Target, a TetR family transcriptional regulator from Leucothrix (possibly one domain of it): MFSEYGYGGASMQLIADIAELPKSNIMYYFKSKKNLYQLILENMLNAWLKAADEFESSDDPKQAISAYVRAKMQFARDRPYGSTVWAKEIMSGAPLLEPSLSESFNQWTFERVAVLEKWKRDGKITISDPNAFLYLIWASTQHYADFKSQLMILNNNKEFTDAEFEAKTQALNQMILSSAGLTSTPP

Starting binder, a 67-residue minibinder: SEESDKRVARVFRILLEKASELSEEVLVKILEILDAYPPENADEAVDKILELMEKYPEHKEIYEALQ

Modelled complex:
Amino acid sequence: MFSEYGYGGASMQLIADIAELPKSNIMYYFKSKKNLYQLILENMLNAWLKAADEFESSDDPKQAISAYVRAKMQFARDRPYGSTVWAKEIMSGAPLLEPSLSESFNQWTFERVAVLEKWKRDGKITISDPNAFLYLIWASTQHYADFKSQLMILNNNKEFTDAEFEAKTQALNQMILSSAGLTSTPP
Amino acid sequence: SEESDKRVARVFRILLEKASELSEEVLVKILEILDAYPPENADEAVDKILELMEKYPEHKEIYEALQ
């Protein structure tokens, strides 16, 4: 009848009348559904943001970036459910992303960009755009959760073994470090 | 029925109170059930939620509270 996110007192009364149900049950249904959805979004974002808490305390960009990439890959392996709910919400234009959550995401991003800018000013990394660098890490790591079915198709319809996933993590980490001038190259 | 309506209200109230204690996998699966069962079928949604919760022994206390 409605998409799962219908709301408003007048709308709920109309739904209740058509469905011949108490308005209070309609309200509990949608309130519960909304609450669960918001909780999933909040839990996933908070977990992702916490994964980079060590970013600000390290003077070694190579170690800090590697730890972040590995944490993000581990989240993709362990928490694909929340990642896909988040991805679907964003691809729909984020209509249900609460302002307080988007503000937290913005503030966290600003702070990490400031760290990358400092490393760049100090000559410790060579990146042109710290925002784009973060977006690369997010896109490339979250792919392993959000596009798991495609990866399985390309892997003989099987999930990665632990060894296969570690190999992908190592390869991705090296590509990301290289993009920041943090891998050894011959003179 | 009034008894069915009371059961639906109770289950959803407890889910609202306890959602933060549920694993992400269970939260997403409950959401999928709610997507599949519109509000006129809330009784069926509750049945499916209880079937789901029975399969997760780590949430036994919440499952018992929903009963």
């Amino acid at each position: 009848m409605f998409s799962e996110y219908g709301y408003g007192g007048a709308s709920m009364q109309l739904i209740a009348d058509i469905a011949e149900l108490p308005k209070s049950n309609i309200m509990y249904y949608f309130k519960s559904k909304k609450n669960l959805y918001q909780l999933i979004l909040e839990n996933m974002l908070n977990a992702w943001l916490k994964a980079a808490d060590e970013f600000e305390s390290s003077d070694d960009p190579k170690q800090a970036i590697s730890a972040y990439v590995r944490a993000k890959m581990q989240f993709a392996r362990d928490r694909p459910y929340g990642s896909t709910v988040w991805a679907k919400e964003i691809m729909s234009g984020a209509p249900l992303l609460e302002p307080s959550l988007s503000e937290s995401f913005n503030q966290w991003t600003f702070e990490r960009v400031a760290v990358l800018e400092k490393w760049k000013r100090d000559g410790k990394i060579t990146i042109s755009d710290p925002n784009a660098f973060l977006y690369l890490i997010w896109a490339s790591t979250q792919h392993y959760a959000d596009f798991k079915s495609q990866l399985m198709i390309l892997n003989n319809n099987k999930e990665f073994t632990d060894a296969e996933f570690e190999a992908k993590t190592q390869a991705l980490n090296q590509m990301i470090l290289s993009s920041a001038g943090l891998t050894s190259t011959p003179p | 029925s009034e008894e069915s309506d009371k059961r639906v209200a109770r289950v959803f109230r407890i889910l609202l109170e306890k959602a933060s204690e549920l694993s992400e996998e269970v939260l997403v699966k409950i959401l999928e059930i709610l997507d599949a069962y519109p509000p006129e079928n809330a009784d069926e949604a509750v049945d499916k939620i209880l079937e789901l919760m029975e399969k997760y022994p780590e949430h036994k206390e919440i499952y018992e509270a929903l009963q």

TetR family proteins are typically DNA-binding regulators that respond to small molecules. The stretch of this one that matters here runs from P22 to I40, with a second patch at R79, Y81, G82 and V85. It is a mostly greasy, aromatic surface (I26, Y28, Y29, F30, L36, Y37, L39, I40, Y81) dotted with polar and basic groups: N25, K31, S32, K33, N35 and R79.

The starting binder meets it with two helices and the loop after them. On helix 1, D5, V8, A9, F12 and L16 run along the target from P22 to N35. On helix 2, E24 and E25 face the R79 patch, L27, V28, I30 and L31 cover the greasy middle, and L34 and D35 reach Y29 and K33. In the loop, Y37 and P39 sit against Y29 and its neighbors. Structures and verdicts on binding alike come from a structure prediction model, not from the lab.

Each candidate below carries one substitution and is compared with the template, meaning the design that ranks highest so far.

**Candidate 1: D5→N**

The substitution at position 5, near the start of binder helix 1, is computed to be favorable, and N5 enters the template. D5 rests against the target's P22. N5 keeps that contact, and its backbone also forms a hydrogen bond to the target's N25. The new bond does not come from the new side chain, so the link is indirect; losing a negative charge beside a neutral, polar patch may simply suit this spot. Two small contacts elsewhere disappear, A9 with Y28 and P39 with I26.

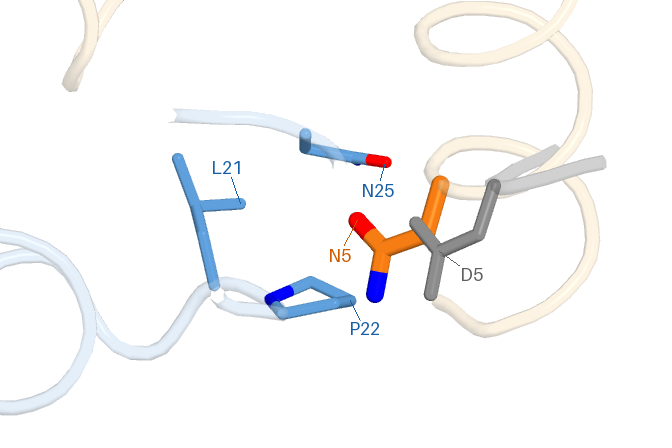
D5→N on the binder, with the old side chain in gray, the new one in orange and the target's L21, P22 and N25 in blue. The close-ups each come from a single predicted structure, whose polar contacts are dashed; the text counts only contacts that most of the models share.

**Candidate 2: E24→K**

Position 24 opens binder helix 2, and lysine there ranks far lower than the template, which stays unchanged. E24 pairs its negative charge with the target's R79, and its side chain hydrogen-bonds to the backbone of G82. With K24 the model settles on no trustworthy arrangement, so there are no new contacts to compare. The likely reason is charge: lysine puts a positive group where the target already has one.

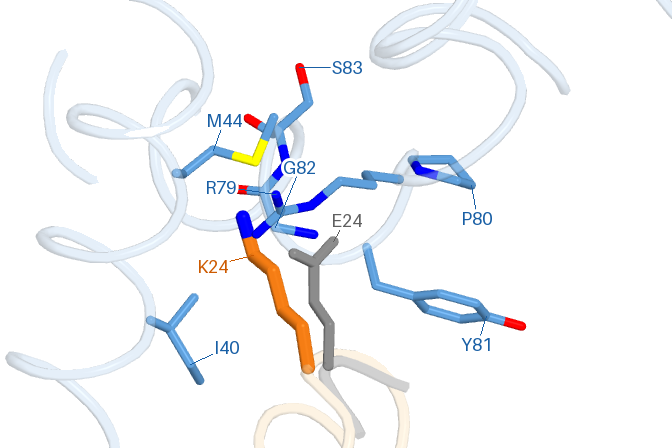
E24→K laid onto the earlier design's pose, near the target's R79, Y81, G82 and M44.

**Candidate 3: L34→R**

Arginine at position 34, late in binder helix 2, is computed to be strongly unfavorable, and L34 stays. The leucine packs on the target's Y29 and K33, while its backbone hydrogen-bonds to Y29. No reliable pose emerges for R34. A plausible reading is that a long, positively charged side chain is a poor neighbor for K33 and a poor replacement for a greasy one.

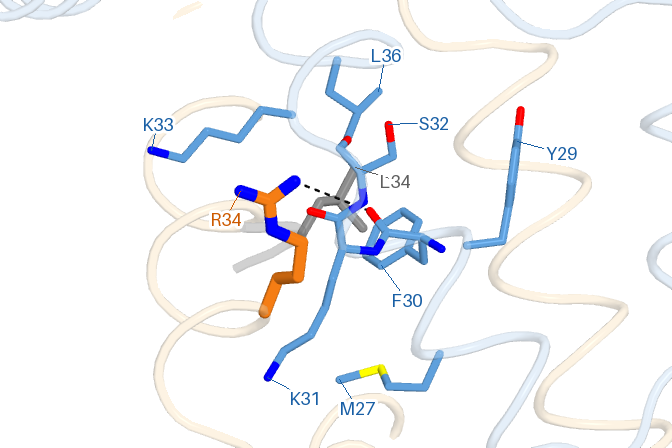
L34→R on the binder, with the target's Y29, K33 and surrounding residues.

**Candidate 4: E24→D**

Back at position 24, aspartate ranks level with the template, which keeps its glutamate. D24 still forms the salt bridge with the target's R79 and still touches G82, but the hydrogen bond to G82's backbone is gone. Keeping the negative charge probably accounts for most of the tie. Further away, F12 loses its contacts with S32 and S20 loses L39, while L31 gains L36.

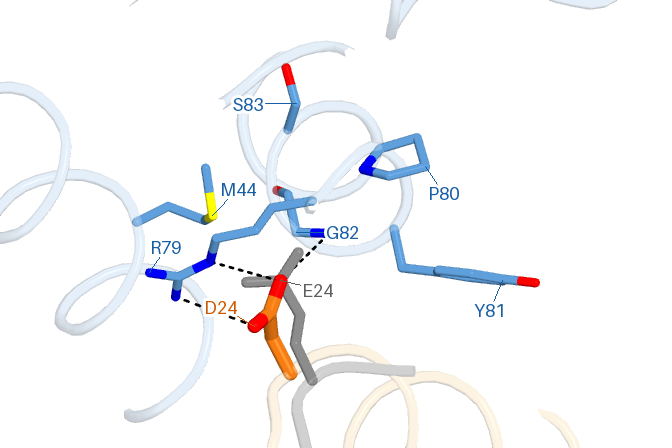
E24→D on the binder, facing the target's R79 and G82.

**Candidate 5: P39→I**

In the loop after helix 2, isoleucine at position 39 ranks far lower, so the proline is retained. P39 packs on the target's Y29 and F30; I39 holds Y29, gives up F30 and picks up I26. That is a modest exchange of one greasy contact for another, and it does not explain so large a drop. Contacts on helix 1 also thin out, with F12 leaving S32, R13 leaving Y28 and S20 leaving L39.

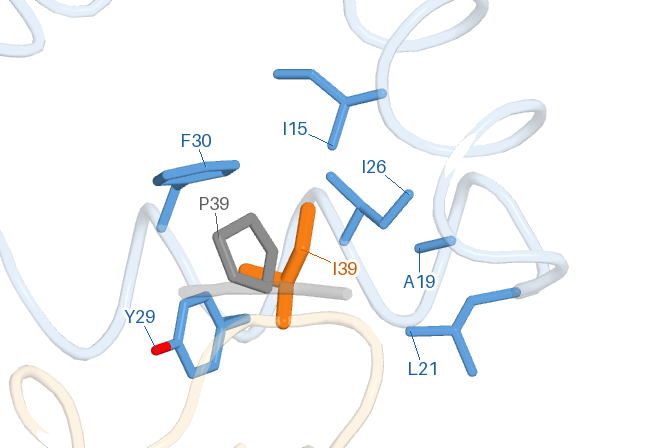
P39→I in the binder's loop, among the target's I26, Y29 and F30.

**Candidate 6: R13→A**

Alanine at position 13, midway along binder helix 1, is computed to be unfavorable, though not drastically so. The template keeps R13, whose long side chain lies against the target's Y28. A13 is too short to do more than graze that ring, and this lost reach is the simplest explanation. Nearby, A9 moves onto Y28 and P39 onto I26, but F12 loses both its packing and its backbone hydrogen bond to S32.

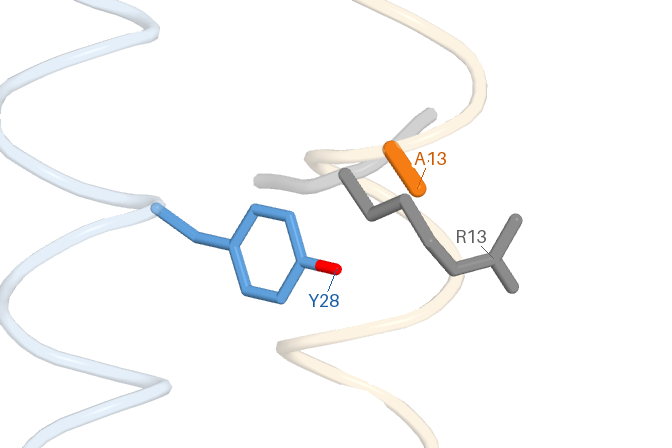
R13→A on the binder, beside the target's Y28.

**Candidate 7: E24→F**

Phenylalanine at position 24 ranks higher than the template and replaces the glutamate there. The substitution gives up the salt bridge with the target's R79 and the hydrogen bond to G82. In return, F24 packs on I40, N43, M44 and the side chain of R79. The large aromatic ring probably gains more from covering I40 and M44 than the charged pair supplied. Set beside the earlier candidates, this position is predicted to accept a negative or a greasy side chain, but not a positive one.

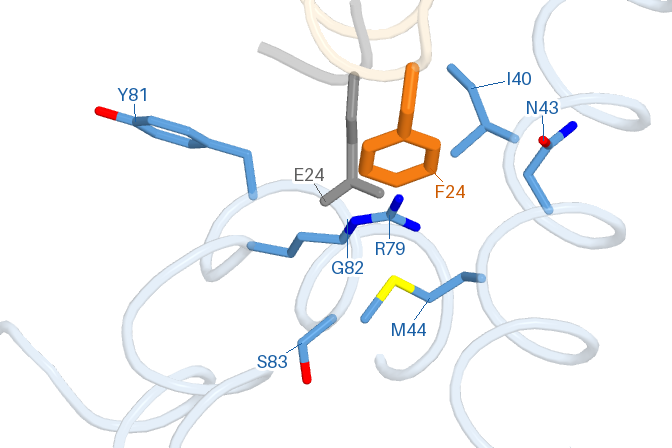
E24→F on the binder, against the target's I40, N43, M44 and R79.

**Candidate 8: Y37→T**

Threonine in place of the binder's own Y37, in the loop just after helix 2, ranks far lower, and the tyrosine remains. The contacts do not say why. Before and after, the only one listed is a hydrogen bond from this residue's backbone to the target's Y29, which any side chain could leave intact. The tyrosine may matter within the binder itself, but that is a guess.

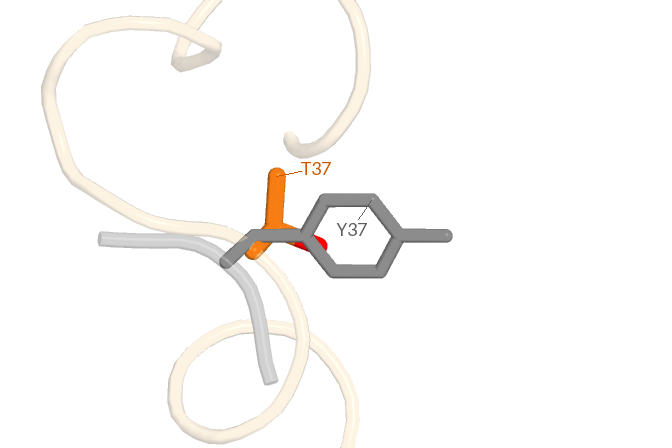
Y37→T in the binder's loop, with no target residue close enough to be drawn.

**Candidate 9: E40→D**

One residue beyond P39, aspartate at position 40 comes out even with glutamate, and the template is left alone. E40 packs on the target's A19. D40, one carbon shorter, only skims A19 and L21. The charge is the same and the contact was small to begin with, which fits the lack of any real change.

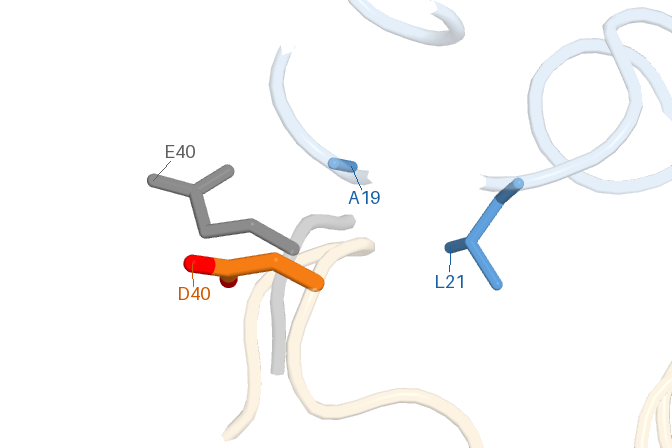
E40→D in the binder's loop, near the target's A19 and L21.

**Candidate 10: E32→P**

Proline at position 32, within binder helix 2, is computed to be favorable and joins N5 and F24 in the template. This is not an obvious residue for a helix, since proline cannot make the usual backbone hydrogen bond there, yet the model still draws position 32 as helical. E32 hardly meets the target's Y81, whereas P32 packs on it. A nonpolar side chain probably suits that aromatic ring better than a charged one. P39 also gains I15 and I26, while V8 loses N25.

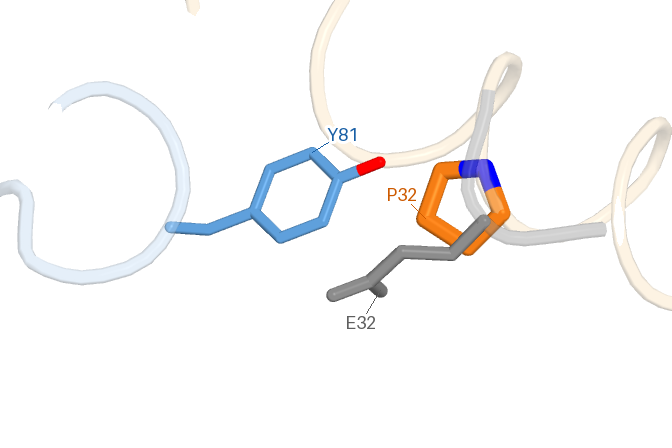
E32→P on the binder, facing the target's Y81.

**Candidate 11: L31→V**

Valine at position 31, in the middle of binder helix 2, ranks far lower than leucine, so L31 is kept. The leucine packs on the target's K33, Y37 and I40. V31 stays on I40 and adds L36, but no longer reaches K33 or Y37. Both residues are greasy, so size is the likelier issue: the smaller side chain covers less of this surface. S20, I30 and P39 each drop a contact as well.

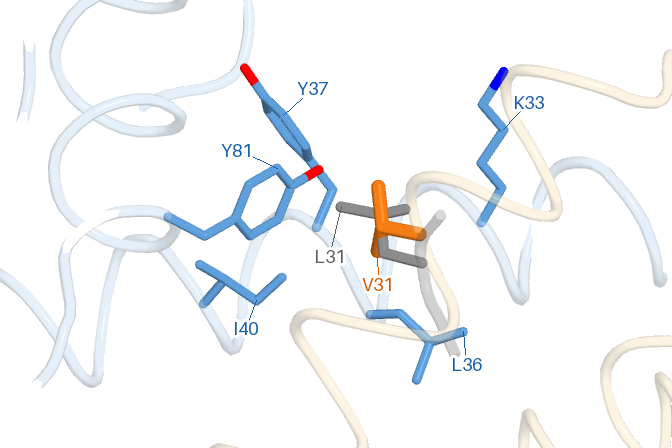
L31→V on the binder, among the target's K33, L36, Y37 and I40.

**Candidate 12: Y37→M**

Methionine at the binder's position 37 is computed to be strongly unfavorable, and again the tyrosine stays. The template's backbone hydrogen bond to the target's Y29 has no reliable counterpart here, because the model is not confident of any pose. Threonine is small and methionine is long and greasy, yet both fall far behind. What they share is the loss of the aromatic, hydroxyl-bearing side chain, though its role is not visible in the contacts.

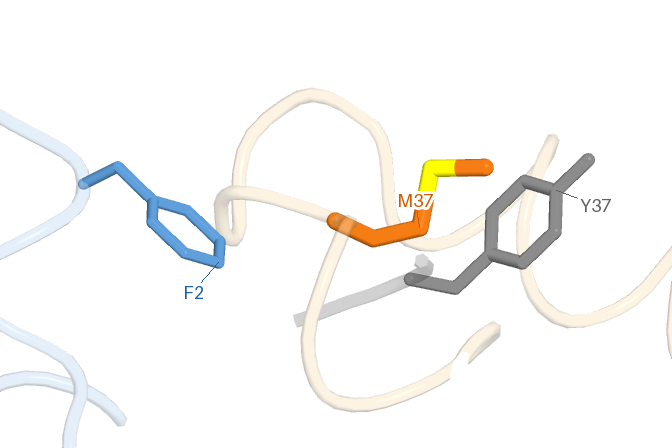
Y37→M in the binder's loop, with the target's F2 nearby.

**Candidate 13: L27→F**

At position 27, one turn into binder helix 2, phenylalanine ranks far lower, and the template holds on to leucine. L27 packs on the target's L39 and I40. For F27 the prediction offers no dependable placement, so the new contacts are unknown. Since the greasy character is preserved, the bulk of the ring is the natural suspect: there may be no room for it here.

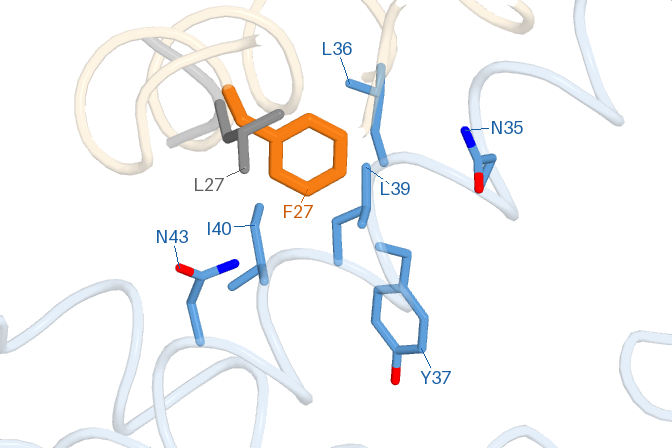
L27→F laid onto the earlier design's pose, near the target's L36, L39 and I40.

**Candidate 14: F24→D**

Aspartate in place of F24 ranks far lower than the template, which keeps the phenylalanine. D24 recovers the salt bridge with the target's R79 and the contact with G82, but the packing on I40, N43 and M44 is gone. The loss of that greasy cover is a reasonable explanation, though not a clean one, because the whole pose shifts. P32 comes away from Y81 and L31 from K33, while E25 gains Y81 and V28 gains V85.

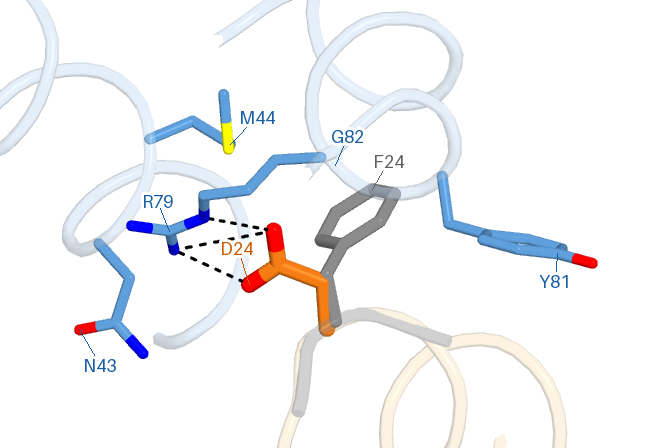
F24→D with the old binder laid onto the new pose, near the target's N43, M44, R79 and G82.

**Candidate 15: F12→L**

Leucine at position 12, on the face of binder helix 1 that meets the target, ranks about equal to phenylalanine, and F12 stays by default. Both side chains pack on the target's Y28 and Y29, and both residues keep the backbone hydrogen bond to S32. Only the packing on S32 is lost. A greasy side chain of fair size seems to be enough here, with no clear need for an aromatic ring.

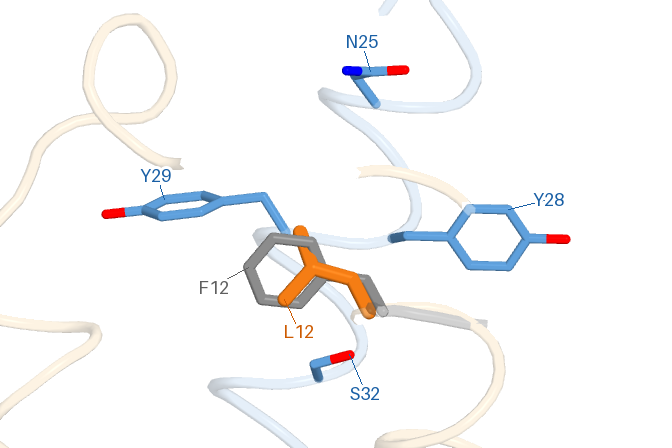
F12→L on the binder, against the target's Y28, Y29 and S32.

**Candidate 16: P38→E**

Glutamate at position 38, the first of the loop's two prolines, is computed to be strongly unfavorable, so the template stands. P38 only brushes the target's Y29, and E38 yields no pose worth trusting. So slight a contact cannot account for so large a drop. Replacing a rigid, nonpolar residue with a flexible, charged one may disturb the loop, but the contacts cannot confirm it.

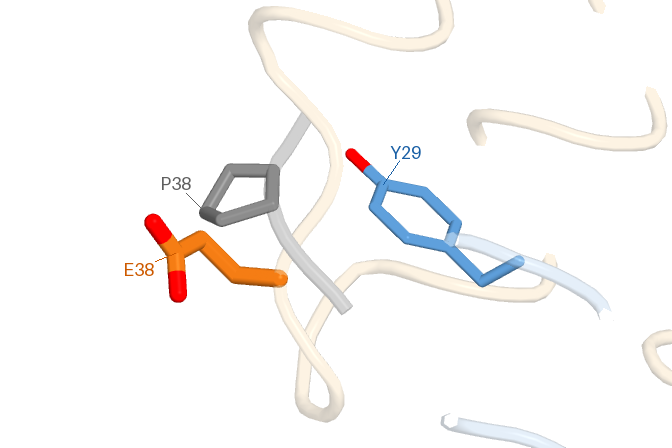
P38→E laid onto the earlier design's pose, near the target's Y29.

**What this target wants from a binder**

The highest-ranked design carries D5→N, E24→F and E32→P: SEESNKRVARVFRILLEKASELSFEVLVKILPILDAYPPENADEAVDKILELMEKYPEHKEIYEALQ

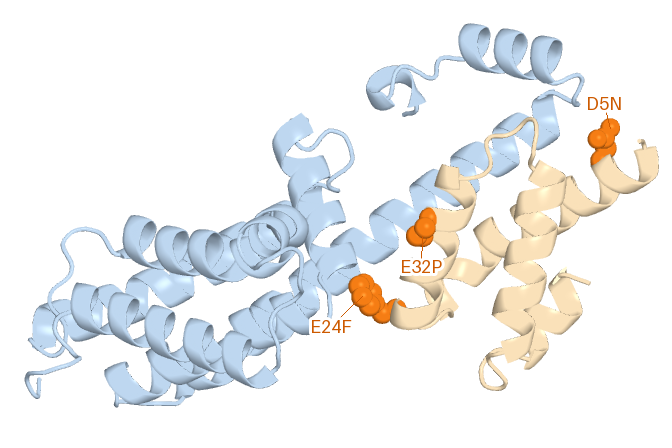
The whole final complex, with the target in pale blue, the binder in pale orange and the side chains that differ from the start as orange spheres.

It ranks far higher than the starting binder, and its interface is predicted with confidence. Each of the three substitutions ranked higher when it was added, but how much each contributes to the total is not known.

The predictions favor a greasy helix 2 laid over the target's L36, L39, I40 and Y81. Positions 27 and 31 call for leucine: a larger ring at the first and a smaller side chain at the second both rank far lower. Position 34 also favors leucine over arginine, next to the target's K33. Position 24 does best with a phenylalanine reaching I40 and M44. An acidic residue that pairs with R79 is a weaker alternative, and lysine is one to avoid. At position 32, proline against Y81 is favored over glutamate, the only other residue tried.

Helix 1 appears more forgiving. Position 12 needs a greasy side chain, and phenylalanine and leucine serve about equally. Position 13 benefits from one long enough to lie on Y28, as arginine does and alanine does not. Position 5 prefers asparagine to aspartate near P22 and N25.

In the loop, it is safest to keep Y37, P38 and P39. Every replacement tried there ranks far lower, for reasons the contacts leave largely open. Position 40 is relaxed, at least between glutamate and aspartate. Overall, the predictions favor well-fitted greasy side chains over the middle of this site and advise against adding positive charge beside R79 or K33.